Student: What surface does this nanobody cover on its target, a saccharopine dehydrogenase NADP binding domain-containing protein from Araneoidea?

The target sequence is: MREFDIIIFGASGLTGRYAIEELSHCVNKPPGIKWAIAGRNIEKLKSALTSVQEYLPQGIDIRNIPIIKADTQDPSSVHKMCKRTRLLLNCVGPIFHSDFDSKMMYDDVIK

The starting binder is: EVQLVESGGGLVQAGGSLRLSCAASGSDSIILLWGWYRQAPGKQRVVVASIVLFKFKSYSNSVKGRFTISRDNAKNTVYLQMNSLKPEDTAVYYCWLLLLGEPDYWGQGTQVTVSS

This is the structural model for those sequences.
Amino acid sequence: MREFDIIIFGASGLTGRYAIEELSHCVNKPPGIKWAIAGRNIEKLKSALTSVQEYLPQGIDIRNIPIIKADTQDPSSVHKMCKRTRLLLNCVGPIFHSDFDSKMMYDDVIK
Amino acid sequence: EVQLVESGGGLVQAGGSLRLSCAASGSDSIILLWGWYRQAPGKQRVVVASIVLFKFKSYSNSVKGRFTISRDNAKNTVYLQMNSLKPEDTAVYYCWLLLLGEPDYWGQGTQVTVSS
Repeated sequence: MREFDIIIFGASGLTGRYAIEELSHCVNKPPGIKWAIAGRNIEKLKSALTSVQEYLPQGIDIRNIPIIKADTQDPSSVHKMCKRTRLLLNCVGPIFHSDFDSKMMYDDVIK
Repeated sequence: EVQLVESGGGLVQAGGSLRLSCAASGSDSIILLWGWYRQAPGKQRVVVASIVLFKFKSYSNSVKGRFTISRDNAKNTVYLQMNSLKPEDTAVYYCWLLLLGEPDYWGQGTQVTVSS
């Protein structure tokens, strides 16, 4: 059993903030989803959680969601992140929209 | 016990269309990912399209703009609309389901053959 069900990678950008908002509505359904956000800039990730929090209904609190530092320019950091989750939502630039990097997501699912 | 029932495959001429369906039953768990893989003869199984959490759609570059993944929550079914089919799309297409708190589930596969 991996530590997380879902990690949102690249969560501080526009697509990533949208993913945070959508996932936040899903986590209160039983059973609860274990999730985290990830990216290269911890302070931007904290800001993304705070910003999205303002749009969430009362009873949903995402301020304590774990934050993971991972950078595509440091492949070891990305690999370690992928090992901690069943599913990686890749929101880093065009990769999210063009073709899920099956290596990043599916190596973790298969492995 | 989760069961996946795939349908909609077949033989079609290049330029044609097919719609694949995959119906799920046997679990009330949250669906983390629902999607389609394909395996061409002599090749490894590769991702075609997926939906994460009913919302986030992803497509491989080779099918982008031609294939559309969708879901009907009332029927608990995922679809793959395949347009402008090419001989290179010939493969066995597998439905793939990832549920919260359960292992992965795979369909038995449905053959798609595109003739020139």

Tutor: It covers a largely hydrophobic patch of the target: helix residues Y18, A19, E22 and L23, strand residues I6, L87 and L89, and loop residues including P31, I33 and R86. Numbering is sequential along each chain, not by an antibody scheme. Every structure and effect on binding here is computed rather than measured.

Student: Each mutant builds on the best binder so far, the parent sequence. How would S50→F with F56→E fare?

Tutor: Likely far worse. In CDR2, binder S50 only grazes the target, while F56 lies against target Y18, A19, E22 and L89. The mutant has no reliable pose, so it is only an inference that a carboxylate suits this greasy, partly acidic site poorly.

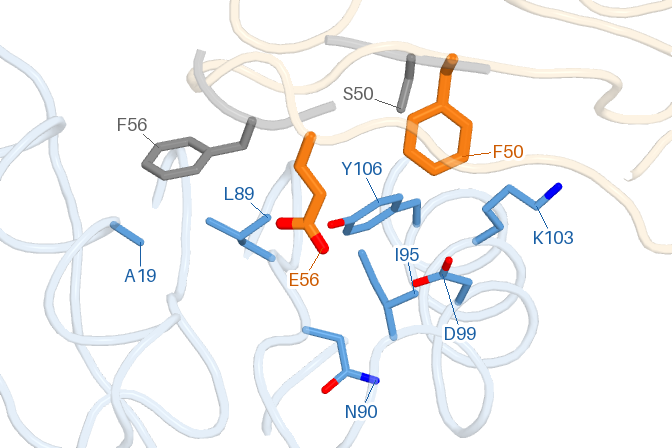
F56→E and S50→F near target A19, L89 and Y106, with old side chains gray, new ones orange and target residues blue. In every panel, a dashed line is a polar contact in that particular model; the text follows the consensus of the predictions, so the two can differ.

Student: Is L53→D with F56→Y predicted to be an improvement?

Tutor: No, a large step backward, again without a trustworthy pose. Binder L53 normally touches target I6 and L23. Burying a charge there could be costly, but the tyrosine's added hydroxyl may contribute too.

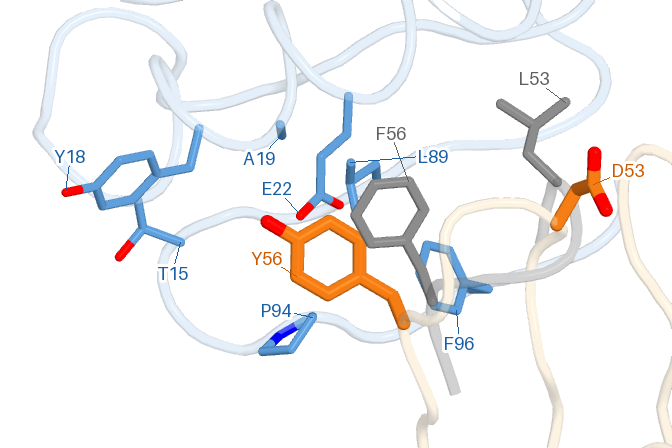
F56→Y and L53→D near target Y18, A19, E22 and L89.

Student: Is L32→Y with S50→M deleterious?

Tutor: Yes, severely so in the prediction. Binder L32, in CDR1, rests on target I6 and I33. Both substitutions add bulk and might crowd the interface, though no dependable pose emerges to show it.

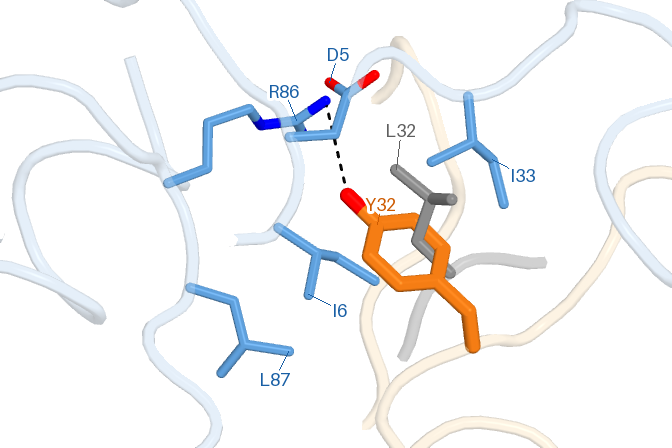
L32→Y near target I6, I33 and L87.

Student: Should I expect F54→K with K55→S to boost binding?

Tutor: Yes, a boost is likely. Binder F54 has no steady contact, and K55 leans on target E22. In a shifted pose, the K54 backbone and S55 both hydrogen-bond to E22. That may outweigh K54 nearing the like-charged target K29 and binder L32 leaving target I33. Both substitutions enter the parent sequence.

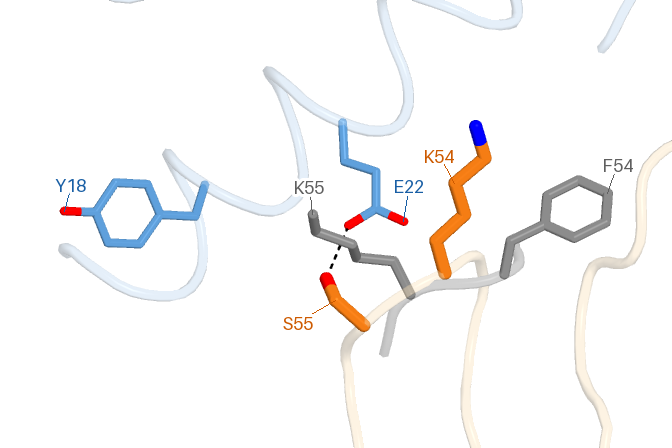
K55→S and F54→K beside target Y18 and E22.

Student: How would K54→F with S55→G compare with that parent sequence?

Tutor: Likely worse. The phenylalanine settles against target A19, E22, L23 and L89, but neither position keeps its hydrogen bond to E22. Binder V52 and L53 also slip off target L87 and L23, respectively. New hydrophobic contact apparently fails to repay those losses.

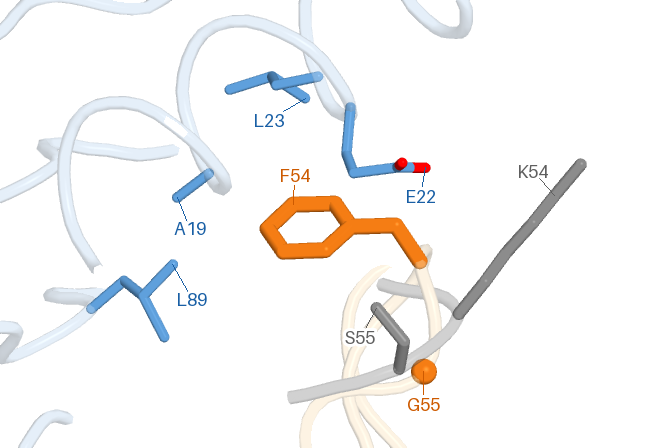
K54→F and S55→G near target A19, E22, L23 and L89.

Student: Does S55→Y with L98→Y improve the prediction?

Tutor: No, it is a major setback. Binder position 55 loses its hydrogen bond to target E22. In CDR3, Y98 gains one to target D5 but gives up the leucine's contact with target L87. The backbone bond from binder L99 to target R86 also goes, suggesting that the larger rings unsettle the fit.

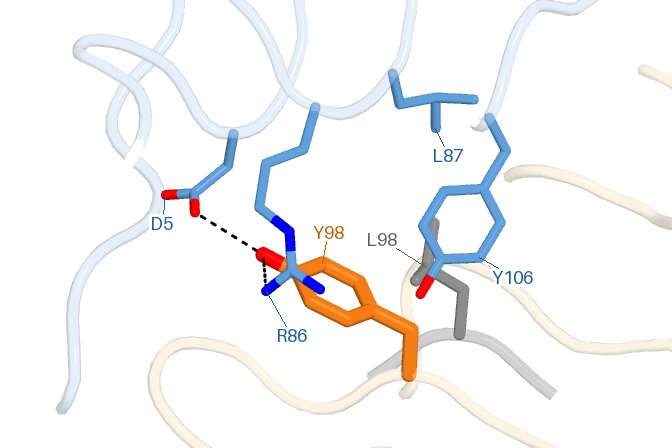
L98→Y near target D5, R86 and L87.

Student: Would F56→S with L100→V harm binding?

Tutor: Yes, harm is predicted. Serine cannot cover the helix face and target L89 as the ring does. Binder V100 retains target P31 and I33 but loses D5. Both side chains shrink, so reduced burial is a plausible cause.

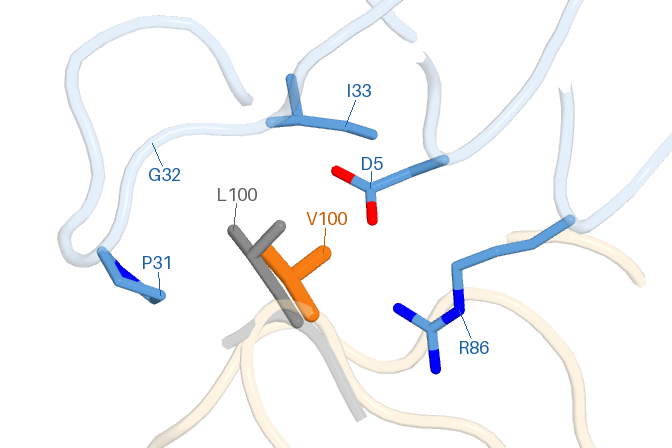
L100→V near target D5, P31 and I33.

Student: Can I expect a gain from I31→T with L33→A?

Tutor: Yes, a gain is likely. Binder position 31 has no steady contact either way, and alanine at 33 still touches target L87. The pose moves, with binder K54 now against target E22 and S55 losing its hydrogen bond there. A smaller residue might let CDR1 sit more comfortably, but the contacts give no clear explanation. Both are carried forward.

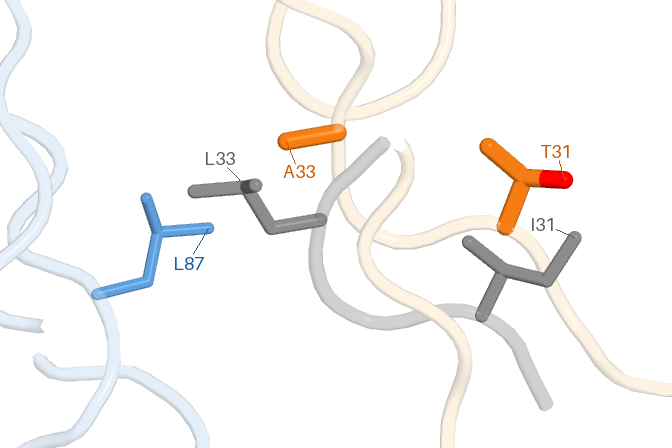
L33→A and I31→T with target L87.

Student: If the binder carries L53→H and P103→D, how does it fare?

Tutor: Probably worse than the parent sequence. Binder H53 keeps the leucine's contacts with target E22 and L23 and adds a hydrogen bond to E22, while position 103 still only brushes target R86. However, binder V52 leaves target L89 and F56 leaves target T15, which may cost more than the new bonding returns.

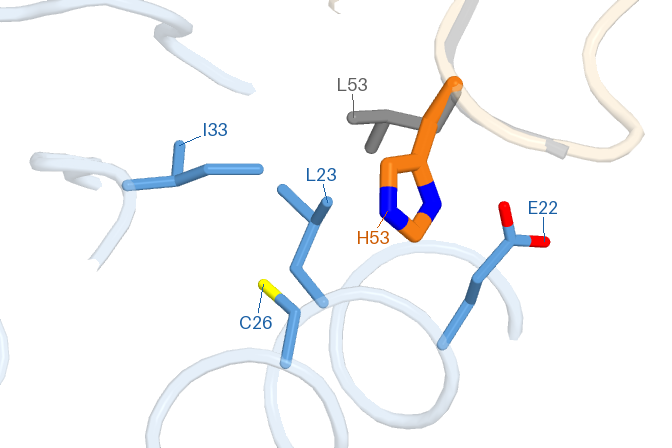
L53→H near target E22, L23 and C26, with the old binder laid onto the new pose.

Student: Is F56→N with D104→T a predicted advance?

Tutor: No, a step backward. Binder N56 hydrogen-bonds to target E22 and keeps L89, but abandons T15, Y18 and A19. At binder 104, threonine reaches target V109 but removes a negative charge near target R86. Polar bonding seems a poor replacement for the ring's coverage.

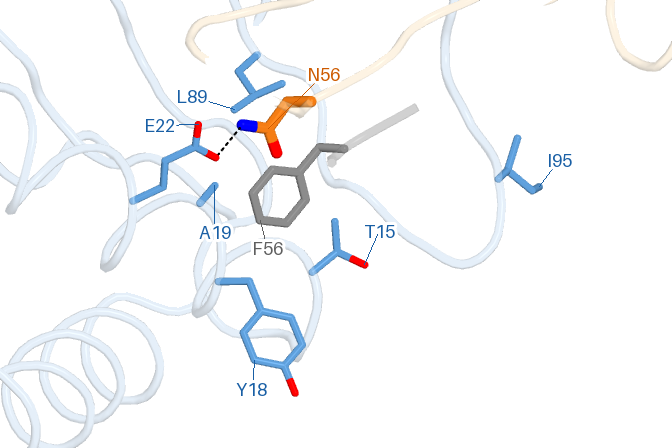
F56→N near target T15, Y18, A19, E22 and L89.

Student: Is F56→M with L100→N detrimental?

Tutor: Yes, according to the model. Methionine touches target A19, E22 and L89 but misses T15 and Y18. Binder N100 trades the leucine's packing against target P31, G32 and I33 for a hydrogen bond to the P31 backbone. Either loss of coverage could matter.

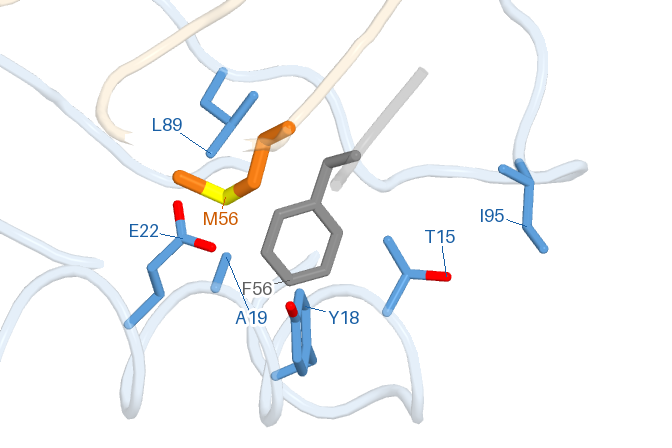
F56→M near target Y18, A19, E22 and L89.

Student: Should L53→F with L99→F strengthen binding?

Tutor: No, expect a steep decline. Binder F53 adds target I6 to its contacts with E22 and L23, and the F99 backbone bonds to target R86, which the leucine only skims. The only contact lost is binder K54's packing on target E22, so the contacts don't account for a drop this large.

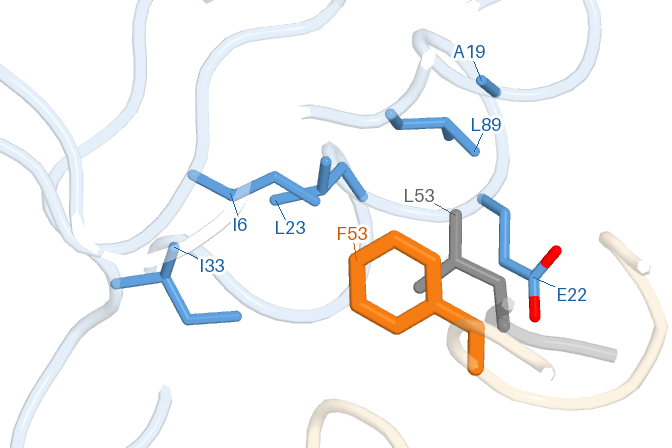
L53→F near target I6, E22 and L23.

Student: Where would S58→R with Y59→F stand against the parent sequence?

Tutor: Likely ahead. Binder S58 touches target P94, whereas the long arginine hydrogen-bonds to the backbone of target N90. Binder L53 also regains target I6 as the pose adjusts. Position 59 has no steady contact either way, so arginine is the likelier contributor, although it is not isolated. Both join the parent sequence.

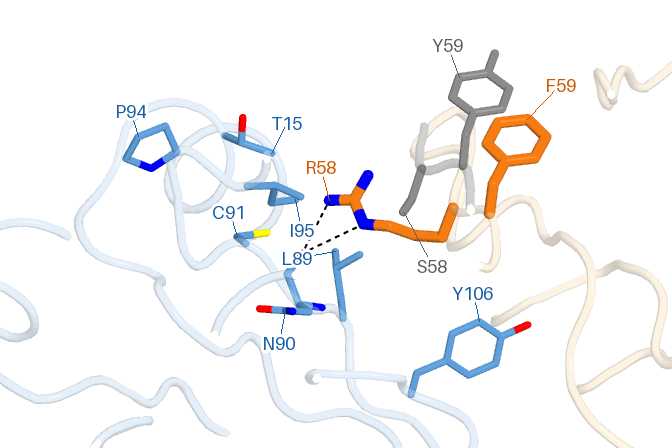
S58→R and Y59→F near target N90, C91 and P94.

Student: Is L98→G with P103→Y predicted to do better?

Tutor: No, far worse. Binder L98 lies across target R86 and L87, a cover that glycine cannot supply, and Y103 finds no steady partner. Removing proline while adding glycine could also loosen CDR3.

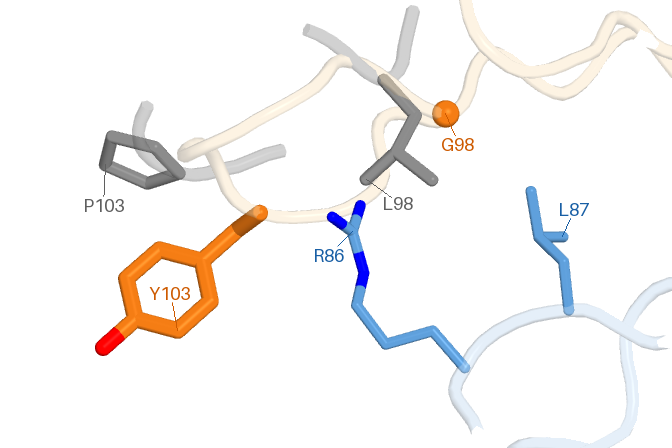
L98→G and P103→Y near target R86 and L87.

Student: Does K54→F with R58→S hurt?

Tutor: Yes, it is predicted to. Binder F54 preserves the lysine's packing and backbone bond with target E22, but S58 loses the bond to target N90, and binder F56 leaves target T15. That points toward the missing arginine, without proving it.

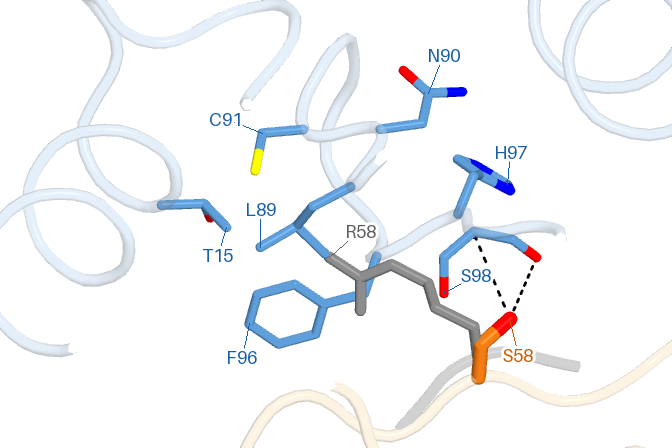
R58→S near target N90, C91 and F96.

Student: Should I anticipate tighter binding from R58→S with L98→W?

Tutor: No, a decline is expected. The bond to target N90 again disappears. Binder W98 extends beyond target R86 and L87 to D5 and I6, yet binder L99 loses its backbone bond to R86. As with tyrosine at 98, a large ring may displace the loop.

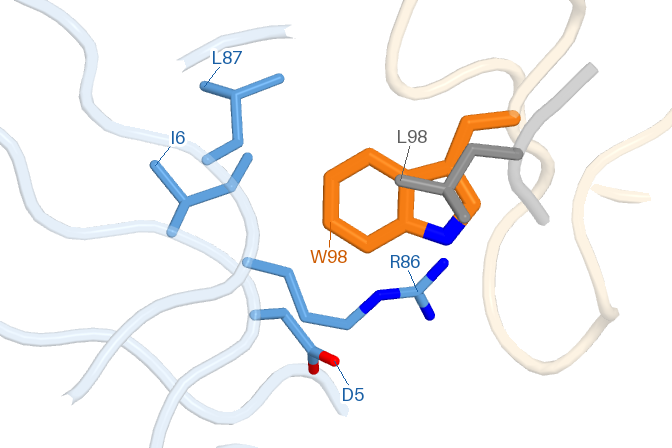
L98→W near target D5, I6, R86 and L87.

Student: How would the binder do with F56→V and L98→I?

Tutor: Likely worse. Binder V56 holds target A19 and L89 but not T15 or Y18, and I98 holds target L87 but not R86. Both remain hydrophobic, so reach and shape appear to matter too.

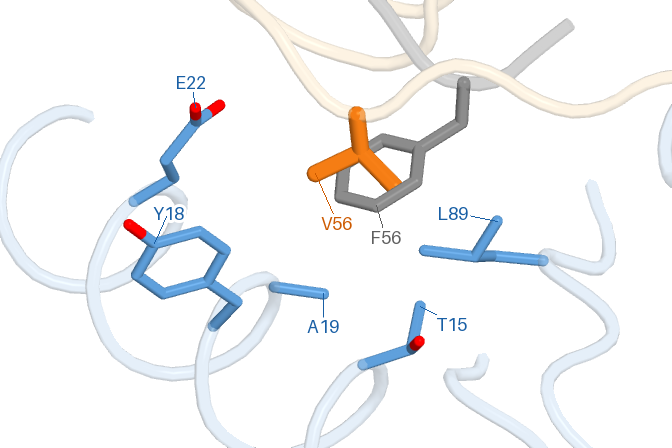
F56→V near target T15, Y18, A19 and L89.

Student: Is A33→N with S50→A an improvement in the model?

Tutor: No, a step back. Binder position 33 still touches target L87, and position 50 has no steady contact before or after. An amide may sit poorly against leucine, but the unchanged contacts leave the cause open.

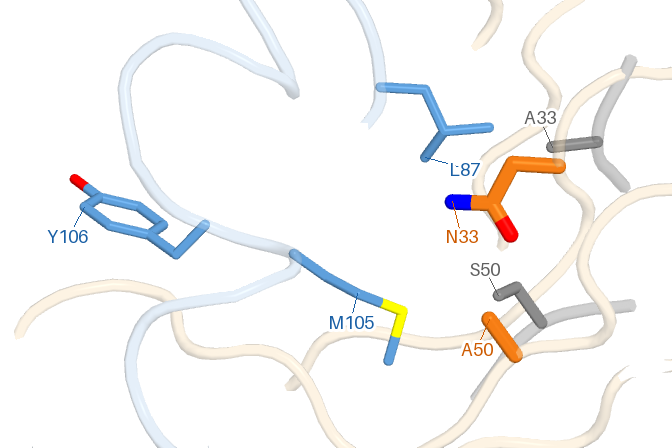
A33→N and S50→A near target L87, M105 and Y106.

Student: Which design comes out best overall?

Tutor: The one carrying I31→T, L33→A, F54→K, K55→S, S58→R and Y59→F. It is predicted to bind far better than the starting binder, with a confidently modelled interface.

Its sequence is: EVQLVESGGGLVQAGGSLRLSCAASGSDSITLAWGWYRQAPGKQRVVVASIVLKSFKRFSNSVKGRFTISRDNAKNTVYLQMNSLKPEDTAVYYCWLLLLGEPDYWGQGTQVTVSS

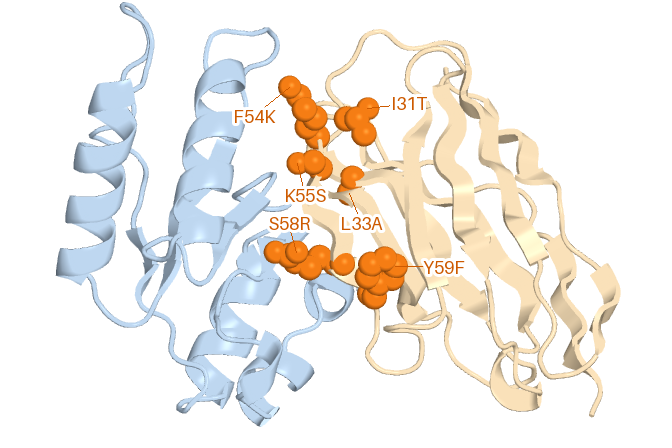
The whole final complex, with the target pale blue, the binder pale orange and side chains that differ from the start as orange spheres.

Student: What does this target want from a binder?

Tutor: The predictions favor a well-fitted hydrophobic core with polar bonds at its rim. In CDR2, that means phenylalanine at binder 56 across target T15, Y18, A19 and L89, leucine at 53 against target I6, E22 and L23, and valine at 52 on target L89. Beside them, the binder K54 backbone bonds to target E22, a small serine sits at 55, and R58 reaches the target N90 backbone.

In CDR3, they favor leucines at binder 98, over target R86 and L87, and at 100, against target D5, P31 and I33. Target R86 also takes backbone hydrogen bonds from binder L99 and E102 and a salt bridge from D104. In CDR1, binder I30 covers target C26 and K29, and alanine at 33 suffices against target L87.

The predictions disfavor replacing binder F56, putting polar residues or rings at 53, resizing or reshaping L98, shortening L100 or R58, and adding bulk at 50. Because the substitutions all come in pairs, these preferences are inferences, best supported at 56 and 98, where varied replacements all accompany weaker predicted binding. Above all, avoid giving up snug hydrophobic coverage just to gain a hydrogen bond.